# A minibinder against a fungal N-terminal domain

The target was a fungal N-terminal domain-containing protein from Leotiomycetes.

Target sequence: MAELGVAGSAVGIISLGIQACQGLMQYYGSWKDAPRDVAQMCKSVRNLEETLKVLKVTIKDKGVATQAETGVQNSIDACSVSIDELQGELIRVREVKGDSIWSKVHGQGRRLLYPFRESTLLKLKGIVAEIRENLSLAVDVLHL

Starting binder: PPLTEEQRQRLRELRERRRQLRRDLRRLRRLRRERAAAPGGEEPQEAAVGEPIEAFLQARIAIVEAEIAAVEAA

All structures and effects described here were predicted by computation, and none was measured in an experiment.

## The first helix, facing target residues 80 to 95

The first mutant combined D24→N, E51→A and I63→H, and came out far ahead in the prediction. On the binder's first helix, D24 had rested against target I91, whereas N24 only grazed D84, G88 and I91. Removing a negative charge near the target's acidic D84 may have helped, though no replacement was isolated. On the second helix, position 51 made no lasting contact either way, and H63 lay against target G8 instead of A7. This became the current lead.

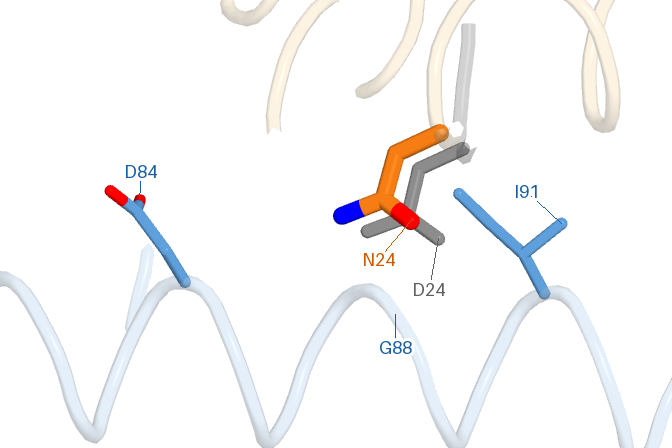
Binder D24→N beside target D84, G88 and I91, with the old side chain gray, the new one orange and target residues blue. Only one of the repeated predictions is pictured each time, with dashes for its possible hydrogen bonds; the text counts only contacts that most of the models share.

R27→L, L31→F and E46→K together were predicted to be severely damaging. Binder R27 had formed a salt bridge with target E95, L31 had lain against R94 and E95, and E46 had sat near D99. The mutant could not be placed reliably on the target. Leucine cannot form that bridge and phenylalanine needs more room, so either may have contributed.

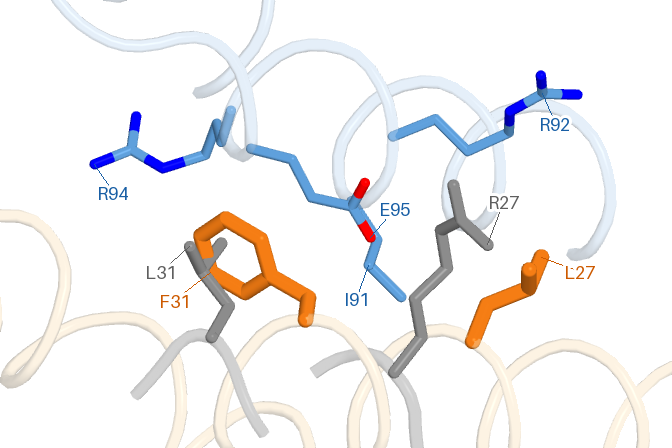
Binder R27→L and L31→F with target I91, R92, R94 and E95.

R17→H, made alone, came out ahead in the prediction. The arginine had hydrogen-bonded to target S80 and formed a salt bridge with D84. Histidine kept the contact with V81 and hydrogen-bonded to D84, while binder Q20 gained a hydrogen bond to the V81 backbone and contacts with D84 and E85. The shorter side chain may have let this stretch of helix settle better, outweighing lost contacts near target R94 and K97. H17 was carried into the current lead.

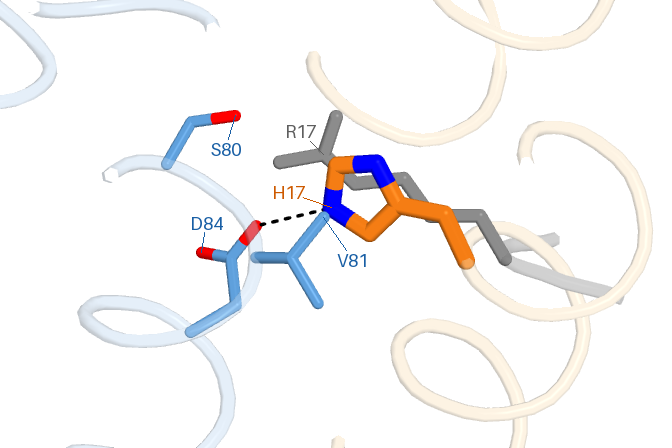
Binder R17→H with target S80, V81 and D84.

## Where both helices meet the target

The mutant with L31→Y, E46→Q and R60→N fell far behind in the prediction, with no dependable bound arrangement. Binder L31 had touched target R94, which E46 only brushed. R60 had linked two target segments, hydrogen-bonding to the A7 backbone and forming a salt bridge with D84. Asparagine is neutral and probably too short to span them, although the bulky tyrosine was also a suspect.

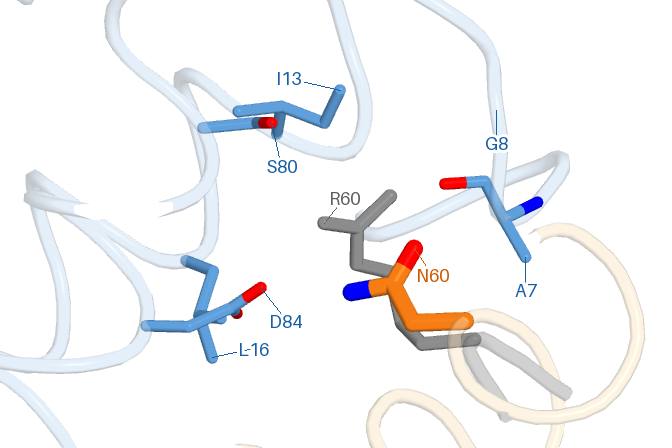
Binder R60→N, overlaid on the earlier design's pose, with target A7, L16, S80 and D84.

Combining N24→L, L31→Y and F56→R was likewise predicted to be very damaging, and the binder's position became uncertain. In the current lead, N24 hydrogen-bonded to the backbone of target D84, which a leucine side chain cannot do. Binder F56 covered a nonpolar patch of target L4, A7, G12 and L16, a likely poor home for a charge. An aromatic ring at 31 had again accompanied a large loss, though never alone.

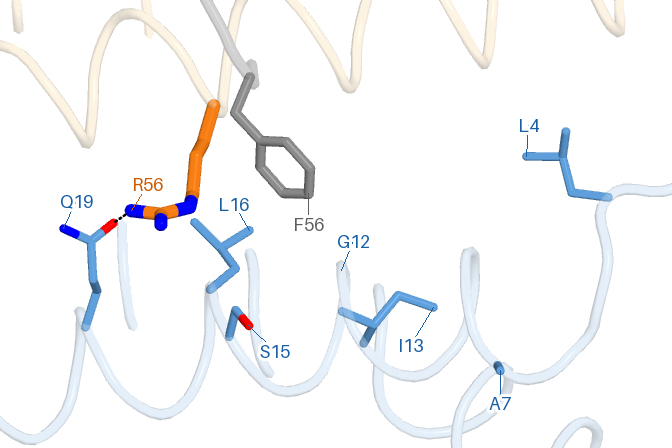
Binder F56→R with target L4, A7, G12 and L16.

Q20→K, N24→T and P52→F came out behind in the prediction. Binder K20 gained a salt bridge with target E85 but gave up the bond to the V81 backbone, and T24 touched G88 in place of bonding to D84. F52 extended proline's contact with target M1 to A2 and E3. These additions apparently did not make up for the lost backbone hydrogen bonds.

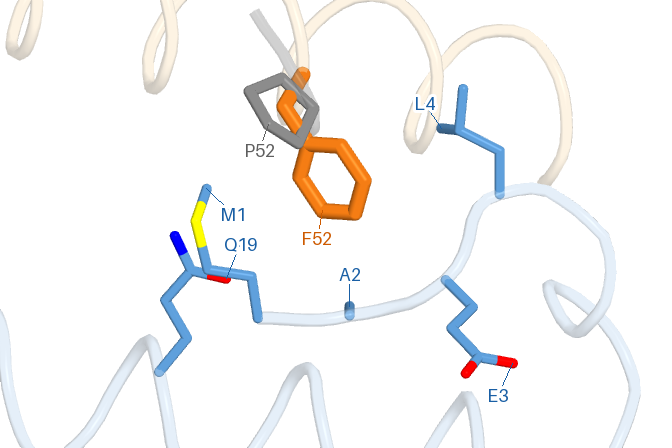
Binder P52→F with target M1, A2 and E3.

By itself, L21→M was predicted to be damaging. Both side chains lay against target D84. Binder Q20 lost its contacts with D84 and E85, but H17, V49 and I53 gained others, so the contacts gave no clear explanation. Branched leucine may simply have fitted better than flexible methionine.

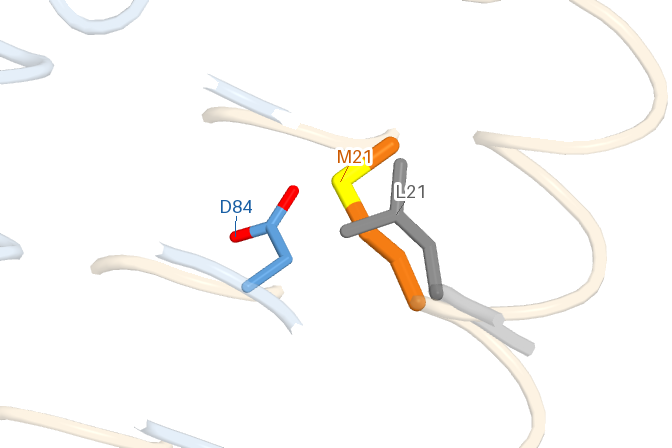
Binder L21→M beside target D84.

E46→R, F56→L and H63→R left the mutant far behind in the prediction, and the binder shifted on the target. Binder R46 brought a positive charge close to target R94, L56 retained only L16 from phenylalanine's patch, and R63 hydrogen-bonded to S9 instead of touching G8. Binder Q20 and R60 lost their bonds to the target backbone. Repulsion and the displaced pose were both plausible causes.

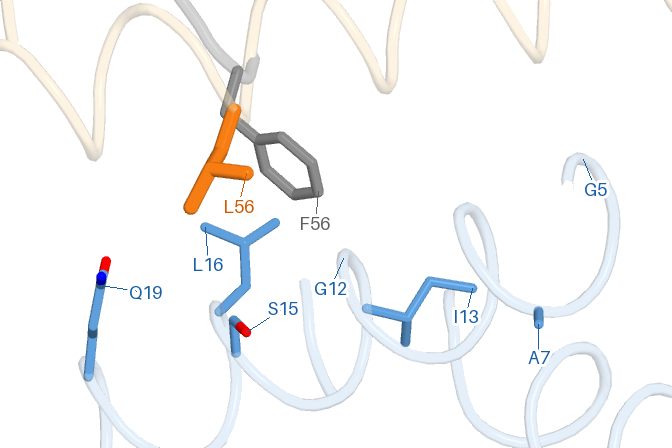
Binder F56→L with target A7, G12, L16 and Q19.

The prediction put L21→H, F56→Y and R60→V far behind as well, without a trustworthy pose. Histidine replaced a leucine lying against target D84, and tyrosine added a hydroxyl at the nonpolar patch. Valine could form neither of binder R60's polar links to target A7 and D84, which again suggested, without proving, that this arginine mattered.

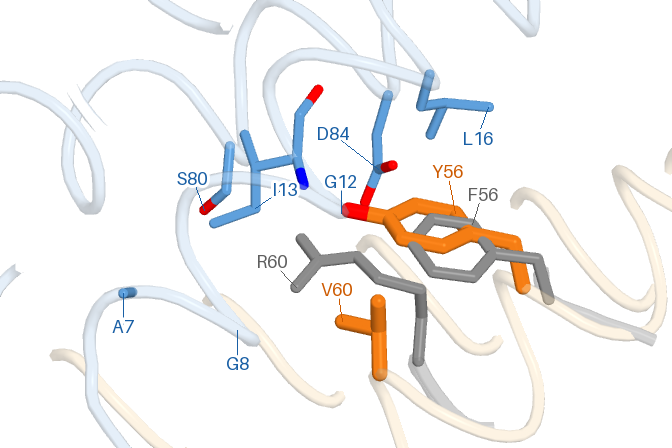
Binder F56→Y and R60→V with target A7, G12, L16 and D84.

## The target's R92 to K97 stretch

R35→H alone was predicted to be severely damaging. Binder R35 had hydrogen-bonded to the backbone of target R94 and lain along K97, whereas histidine kept no persistent contact. Although the arginine sat near those positive side chains, its reach and backbone bond seemed to outweigh any repulsion. The same replacement that had helped at 17 thus did harm at 35.

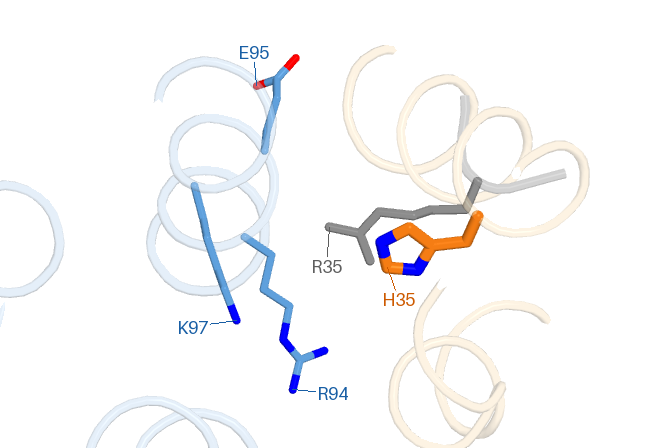
Binder R35→H with target R94, E95 and K97.

With R27→K, L28→F and F56→Q, the mutant came out behind in the prediction. Binder K27 lost the salt bridge to target E95 yet stayed near the positive R92, probably a poor trade. F28 touched target I91 as leucine had. Q56 lost most of the nonpolar patch but kept target L16 and hydrogen-bonded to Q19; its own effect could not be separated.

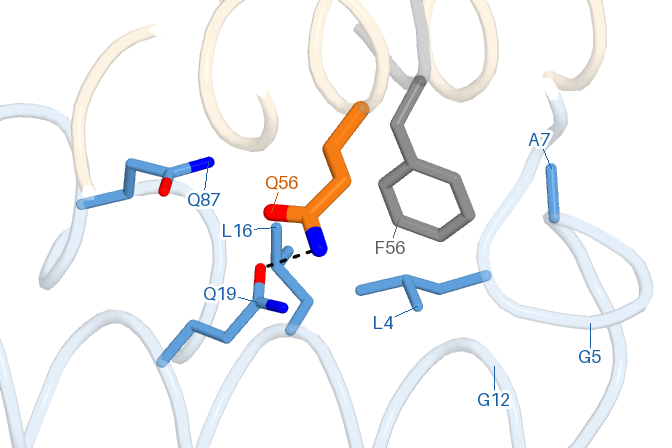
Binder F56→Q with target L4, A7, G12, L16 and Q19.

## Around target A7, L16, Q19 and D84

H17→R, A55→P and H63→I, which restored two starting residues, were predicted to be damaging. Binder R17 regained its links to target S80 and D84, while Q20 lost its bond to the V81 backbone, mirroring the earlier result at 17. I63 returned to target A7. P55 had no lasting target contact, but proline may have strained the helix.

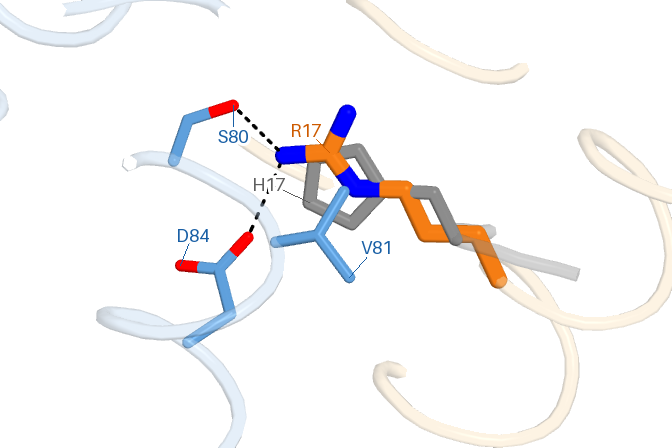
Binder H17→R with target S80, V81 and D84.

L31→I, P52→R and F56→Q together were predicted to be advantageous. Binder I31 touched target E95 instead of R94, and R52 left M1 to hydrogen-bond with Q19. Q56 stayed against target L16 and bonded to both Q19 and Q87, while binder R27 and I53 gained contact with I91. A polar network thus took over from much of phenylalanine's nonpolar contact. Since Q56 had also appeared in a losing mutant, any benefit from it may have depended on its companions. All three replacements entered the current lead.

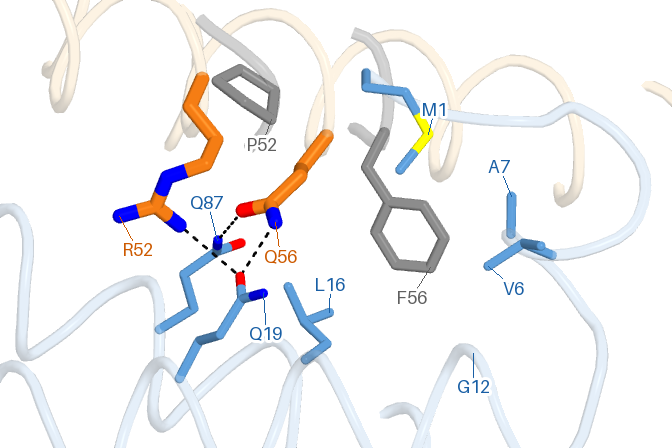
Binder F56→Q and P52→R with target M1, L16, Q19 and Q87.

A59→P was predicted to be tolerated, with essentially no change. Alanine and proline both only skimmed target A7, so little was at stake at the interface, and proline's usual cost within a helix did not show. The current lead kept alanine.

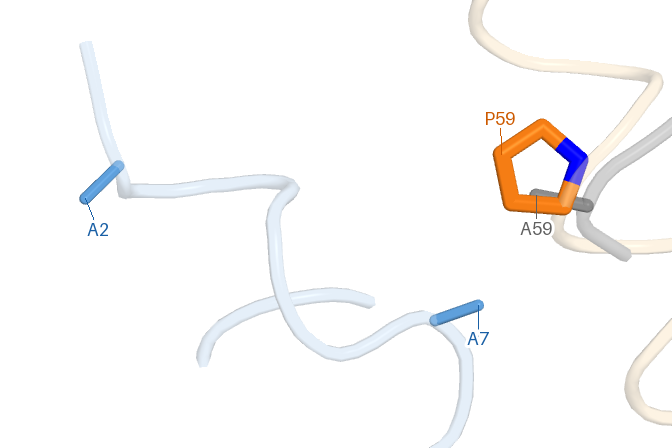
Binder A59→P with target A2 and A7.

## Around target I91 and R94

The combination of L21→M, R27→K and R35→S came out far behind in the prediction and had no reliable placement. It altered the binder's contact with target D84, its salt bridge to E95 and its bond to the R94 backbone at once. Methionine at 21 had already done harm alone, lysine at 27 had earlier missed E95, and serine was probably too short to stand in for R35.

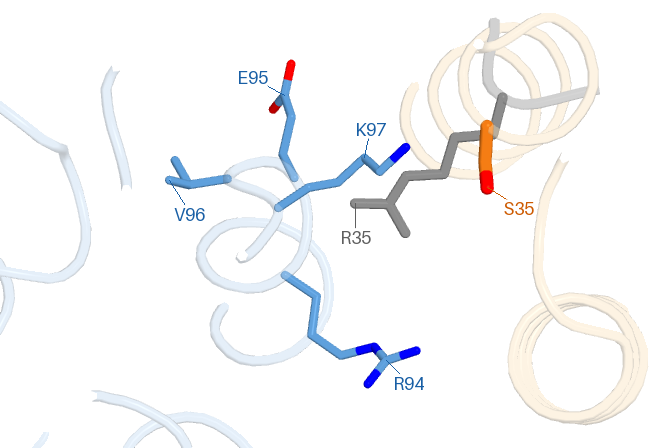
Binder R35→S, overlaid on the earlier design's pose, with target R94, E95 and K97.

I53→V was tolerated in the prediction, finishing about level. The smaller valine lost contact with target Q87 but kept I91, suggesting that the hydrophobic contact was the more useful one. Binder E46 also lost a salt bridge to target R94, at no evident cost. Isoleucine was retained.

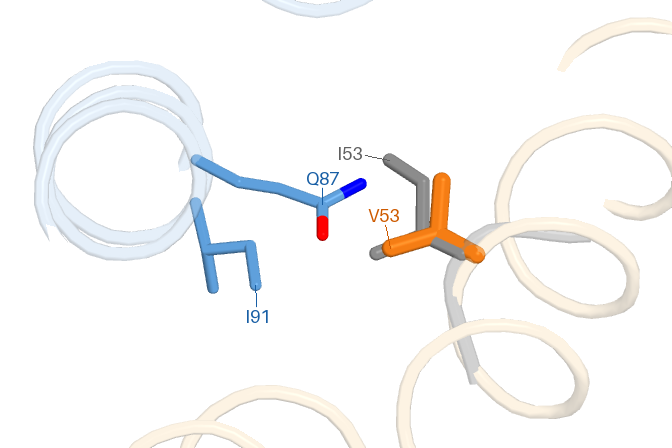
Binder I53→V with target Q87 and I91.

## The whole interface

The best design carried R17→H, D24→N, L31→I, E51→A, P52→R, F56→Q and I63→H. It came out far ahead of the start in the prediction, with a confidently modelled interface.

Final binder: PPLTEEQRQRLRELREHRRQLRRNLRRLRRIRRERAAAPGGEEPQEAAVGARIEAQLQARIAHVEAEIAAVEAA

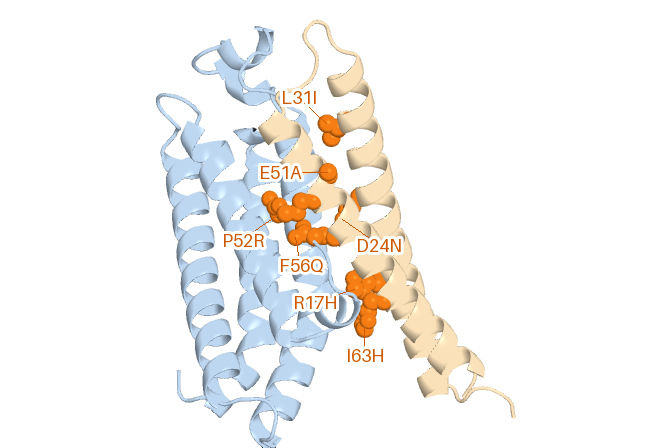
The final complex, with the target pale blue, the binder pale orange and side chains that differ from the start as orange spheres.

The predictions favored side chains that could hydrogen-bond to the target's backbone: binder R35 to R94, R60 to A7 and Q20 to V81. Around target D84, they preferred histidine to arginine at binder position 17 and leucine to methionine at 21. These two preferences and the need for R35 had the firmest support, since each came from a single replacement.

Grouped replacements gave weaker evidence for neutral asparagine at binder 24 and for arginine at 27, which joined R30 in pairing with target E95. Target I91 was met by binder L28 and a branched hydrophobic residue at 53, either isoleucine or valine. Near target L16, Q19 and Q87, glutamine at 56 was favored when accompanied by R52 and I31.

The predictions argued against shortening binder R35 and, less directly, against replacing R27 or R60, placing an aromatic ring at 31, or putting a positive charge at 46 near target R94.